Biochemist: The target is the Lon domain protein (peptidase S16) from Psychromonas: MRLALFPLPVFLLPEGLTRLRIFEPRYKRLVAEAMSTGQGFGLCLPKEGHNLYDIGIRVEIYNFDQDENGFLIIDIKGTDRFTFDDVSSDSDGLRHADVTLIDGWESIQMTPQYEFMLAPLKAVLTSIPLHVEQVNQQGFNNLSWICQRWLEILPVPADKKYWLARQSGPEPTVEFIREVIQ

The starting minibinder is: QRDKEEILMEFFESLIEWMKEWVEFAKREADDDDETEEGYGHFFYYQLRAFAVFLFILLIREFKREKKKKKKKK

Structural biologist: All structures and binding effects here are computed rather than measured.

Biochemist: What does the first trial, E21L/G39M/K74Q, do?

Structural biologist: It is predicted to strengthen binding greatly and becomes the reference. In the binder's first helix, Leu21 packs on target Pro9, where glutamate had no steady contact. In the second, Met39 rests against target Phe23 and Phe71, whereas glycine only grazed Arg21 and Phe23. Loop position 74 stays free. Added hydrophobic contact probably helps, though no single change can take the credit.

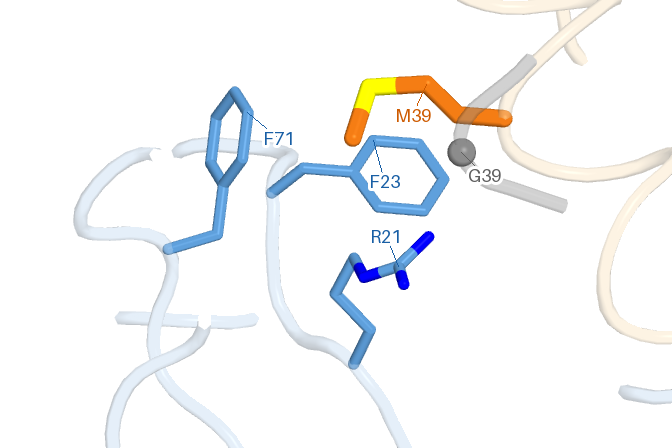
G39M, with the old side chain gray, the new one orange, and target Arg21, Phe23 and Phe71 blue. Each close-up shows one of several predicted models, with close polar atoms joined by dashes; only those that persist from model to model count as bonds in the text.

Biochemist: How about S14P/R49F/F54Y?

Structural biologist: Predicted binding is far weaker, with no reliable pose. In the reference, binder Ser14 and Arg49 hydrogen-bond to the backbone of target Pro155 and Ser127, respectively, while binder Phe54 sits against target Val124, Trp150, Leu154 and Pro155. Proline may distort the helix, or tyrosine's hydroxyl may suit that nonpolar patch poorly.

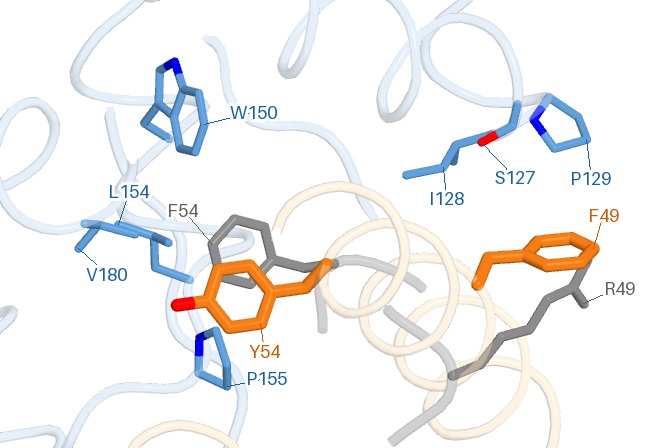
R49F/F54Y near target Ser127, Trp150, Leu154 and Pro155.

Biochemist: And F11A/R49V/F51A?

Structural biologist: This is computed to be highly unfavorable. Binder Phe11 covers target Pro155, Val156, Phe176 and Val180; alanine keeps only Pro155. Binder Phe51 spans target Ile153 to Pro155, a stretch alanine hardly reaches, and Val49 loses the bond to target Ser127. Lost hydrophobic coverage is a plausible cause.

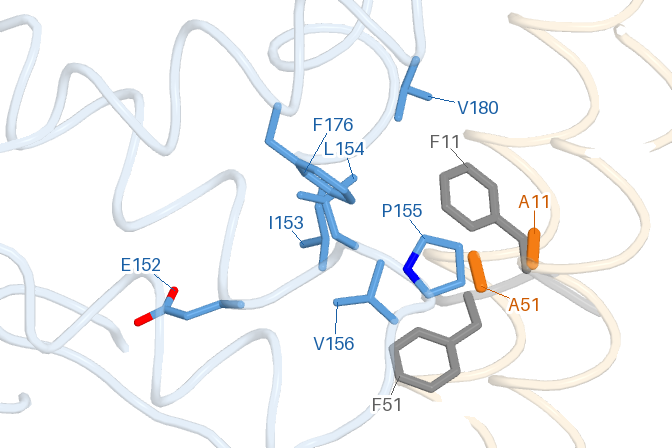
F11A/F51A beside target Ile153, Pro155, Phe176 and Val180.

Biochemist: What happens with Y40E?

Structural biologist: It is predicted to impair binding severely, leaving the binder's placement uncertain. Tyr40, in the second helix, packs on target Leu8 and Phe23 and hydrogen-bonds to Glu24. Glutamate removes the ring and would probably repel that acidic partner.

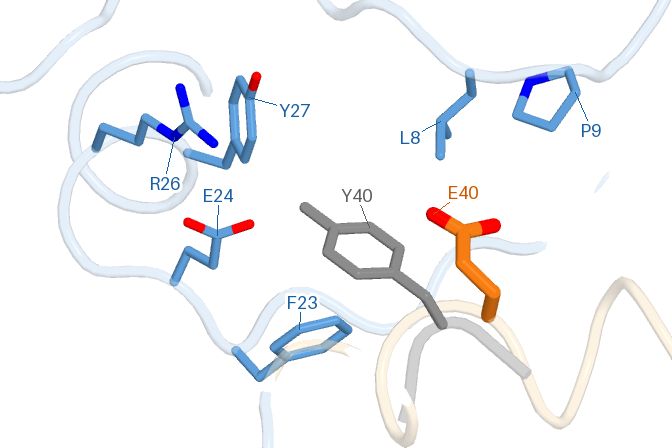
Y40E overlaid on the reference pose, near target Leu8, Phe23 and Glu24.

Biochemist: Next is Y40F/A50V/R61Y.

Structural biologist: Predicted binding is much weaker. Binder Val50 packs on target Ile128 and Ile153, and binder Tyr61 on target Pro120 and Ile181, where the old residues made only glancing contact. But Phe40 holds none of tyrosine's contacts, which may outweigh those gains.

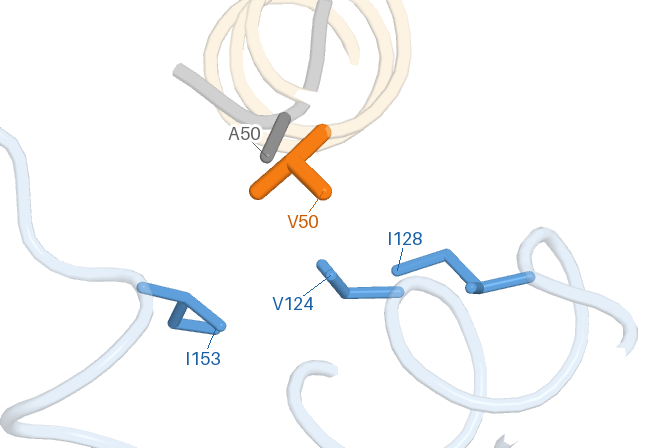
A50V among target Val124, Ile128 and Ile153.

Biochemist: Where does R2Q/M39Y/F54D land?

Structural biologist: It is predicted to weaken binding sharply. Gln2, in a binder loop, gives up arginine's salt bridge to target Glu179. Binder Tyr39 keeps target Phe23 and bonds to the Arg21 backbone, but loses Phe71. Binder Asp54 abandons phenylalanine's hydrophobic patch and only brushes target Ser127. A charge probably fits badly there, although all three changes could contribute.

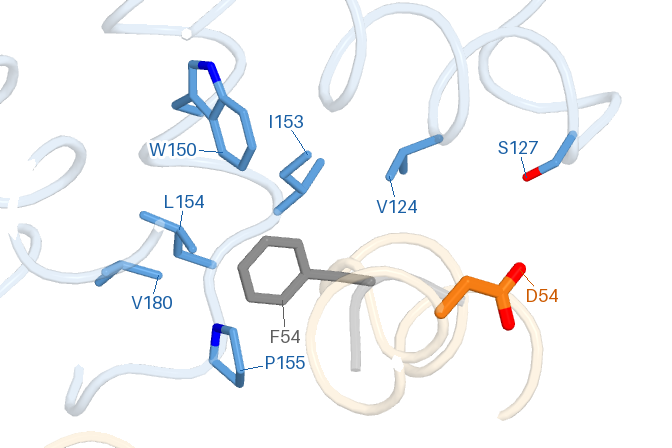
F54D with target Val124, Ser127, Trp150 and Pro155.

Biochemist: What about R2I/F25I/L55K?

Structural biologist: The combination is computed to be very unfavorable, and no dependable pose emerges. Ile2 cannot form the salt bridge to target Glu179. Ile25 replaces a ring lying across target Pro7, Leu8, Pro9 and Pro46, and Lys55 brings charge where leucine meets target Pro155. Any of these could be responsible.

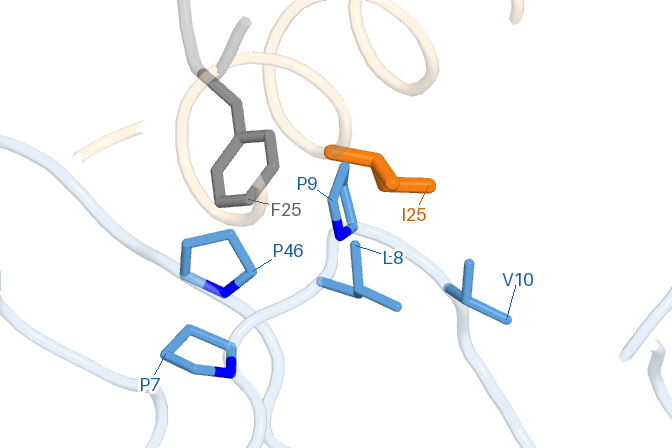
F25I superimposed on the reference pose, by target Pro7, Leu8, Pro9 and Pro46.

Biochemist: Does F54L alone make a difference?

Structural biologist: Predicted binding is far weaker. Leucine keeps target Trp150 and Pro155 but loses Val124 and Leu154. The pose shifts, and binder Lys4 loses its hydrogen bonds to the target's C-terminal backbone. Hydrophobicity alone seems insufficient here: phenylalanine's size and flat shape probably matter.

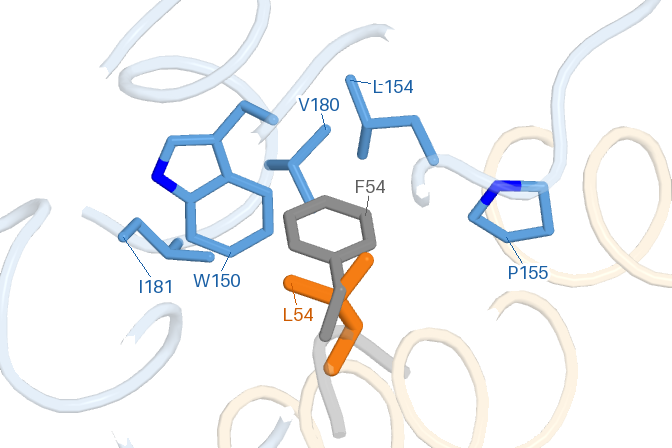
F54L near target Trp150, Leu154 and Pro155, with the old binder overlaid on the new pose.

Biochemist: And R28Q, in the first helix?

Structural biologist: Predicted binding is essentially unchanged, so the reference stays. Glutamine retains arginine's hydrogen bond to the backbone of target Gly49, packs against Gly49 and His50, and bonds to His50. The positive charge appears dispensable, and the extra contacts bring no clear benefit.

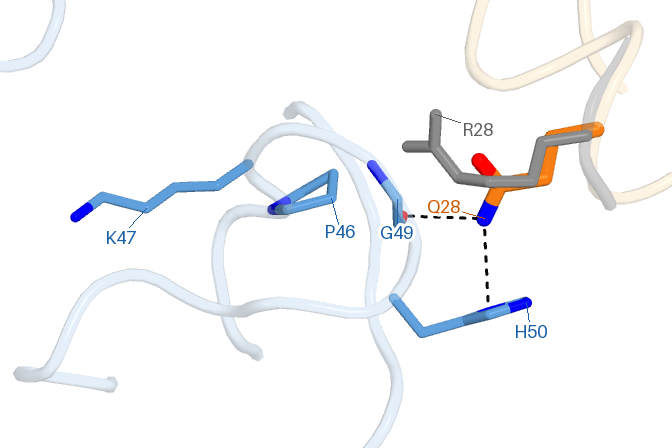
R28Q beside target Gly49 and His50.

Biochemist: What comes of W22F?

Structural biologist: It is predicted to impair binding greatly. Both rings pack on target Pro9, but only tryptophan has an NH to donate to that residue's backbone carbonyl. Losing this hydrogen bond, perhaps along with some ring surface, is the likely cost.

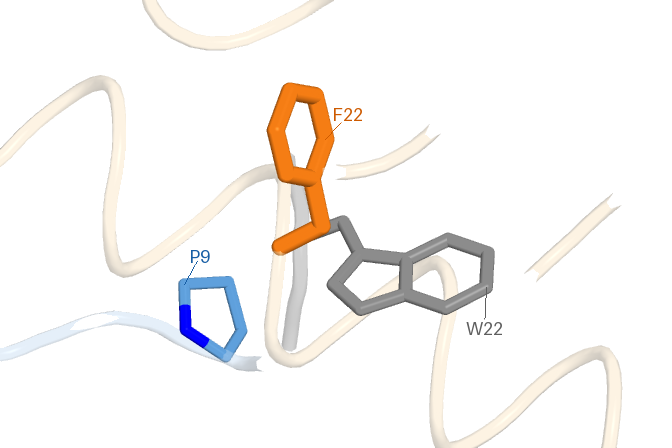
W22F against target Pro9.

Biochemist: How does K4R/A50M/R65K fare?

Structural biologist: It is computed to be about neutral and isn't carried forward. Like lysine, binder Arg4 bonds to the backbone of target Glu179, Val180 and Gln182. Binder Met50 adds packing on target Val124, Ile128 and Ile153, while Lys65 loses arginine's bond to the target's Ile181 backbone. The effects may each be small, or may cancel.

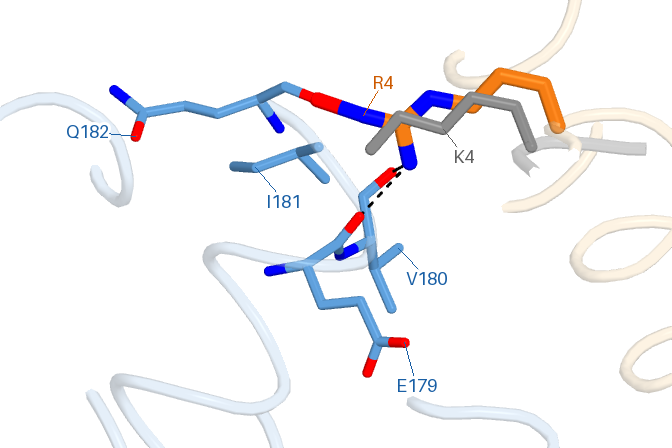
K4R with target Glu179, Val180 and Gln182.

Biochemist: What about K4P?

Structural biologist: Predicted binding is much weaker. Proline has no hydrogen-bond donor and makes no lasting contact with the target's C-terminal end, and binder Arg2 also loses its salt bridge to target Glu179. A long, basic side chain seems suited to those carbonyls, though proline may also disturb the start of the helix.

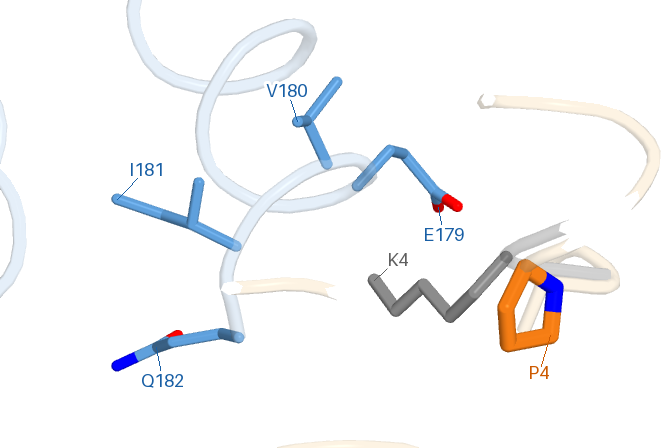
K4P near target Glu179, Val180 and Gln182.

Biochemist: What does Y40F do by itself?

Structural biologist: It is predicted to weaken binding greatly. Without the hydroxyl, the bond to target Glu24 disappears, as does steady packing on Leu8 and Phe23. Binder Met39 also leaves target Phe71. The hydroxyl seems to anchor the ring, and its loss could account for the earlier Y40F/A50V/R61Y result.

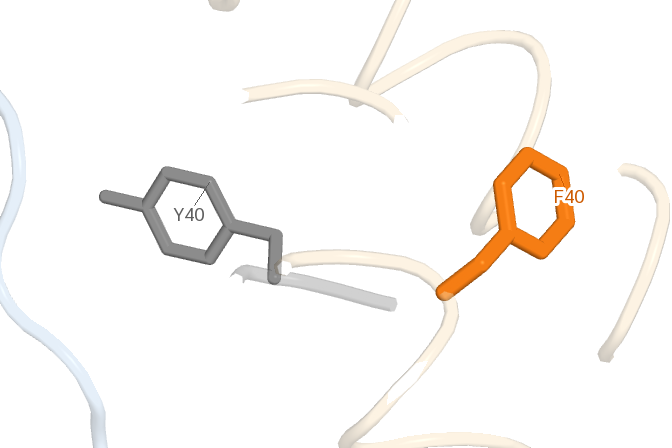
Y40F with the old binder overlaid on the new pose, and no target residue near enough to draw.

Biochemist: And W18M/Y40N/R61I?

Structural biologist: This is computed to be strongly unfavorable, with no trustworthy pose. Binder Trp18 packs on target Leu45, Ala158 and Lys161 and bonds to the Val156 backbone, a bond methionine's side chain cannot donate. Asn40 is probably too short to replace tyrosine, while binder Arg61 had little contact to lose. With position 40 so sensitive, the role of Trp18 remains unresolved.

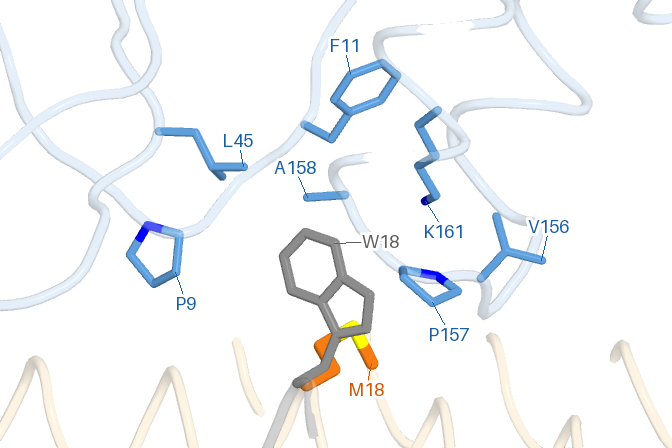
W18M among target Leu45, Val156, Ala158 and Lys161.

Biochemist: What does S14D do?

Structural biologist: It is predicted to improve binding and becomes the reference. Aspartate gives up serine's bond to the backbone of target Pro155, keeps packing on Val156 and adds Pro157. Elsewhere, binder His42 and Phe43 gain contact with target Arg21, while binder Tyr40 loses target Leu8 and binder Phe54 loses target Val124. The fit may be better overall, but these contacts don't clearly explain the gain.

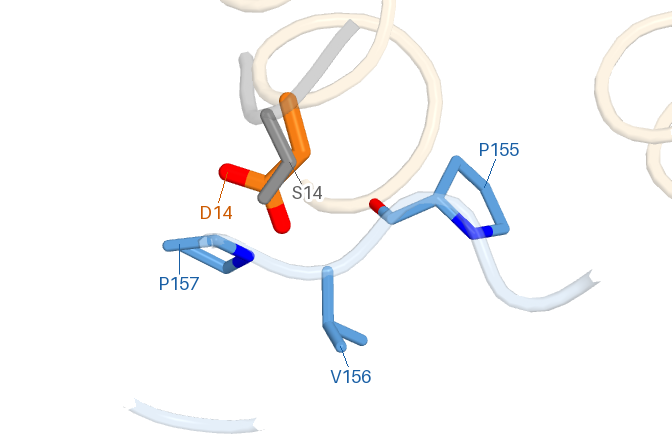
S14D beside target Pro155, Val156 and Pro157.

Biochemist: Which design is best overall?

Structural biologist: The one carrying S14D/E21L/G39M/K74Q, with a confidently modelled interface and far stronger predicted binding than the start: QRDKEEILMEFFEDLIEWMKLWVEFAKREADDDDETEEMYGHFFYYQLRAFAVFLFILLIREFKREKKKKKKKQ

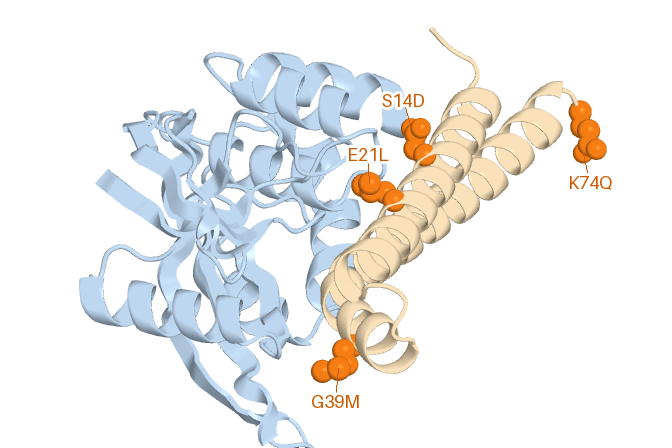
The final complex, with the target pale blue, the binder pale orange and the side chains changed from the start as orange spheres.

Biochemist: So what does this target want from a binder?

Structural biologist: The predictions favor hydrophobic packing secured by well-placed hydrogen bonds. Single changes give the clearest evidence. They favor binder Phe54 against target Trp150, Leu154 and Pro155; binder Trp22 and Tyr40 as rings that bond to the target's Pro9 backbone and Glu24, respectively; and aspartate over serine at binder position 14. Position 4 favors lysine, or probably arginine, facing the target's C-terminal carbonyls.

With less certainty, since they changed only in groups, the predictions favor binder Leu21 and Phe25 over target Pro9, binder Met39 against target Phe23 and Phe71, and binder Phe11, Trp18 and Phe51 around the target's Ile153 to Val156 stretch. Binder position 28 accepts arginine or glutamine.

They disfavor proline at binder position 4, shrinking the interface aromatics, removing the donors at 22 and 40, and putting an acid at 40 or, probably, 54. Extra contacts alone do not ensure stronger predicted binding.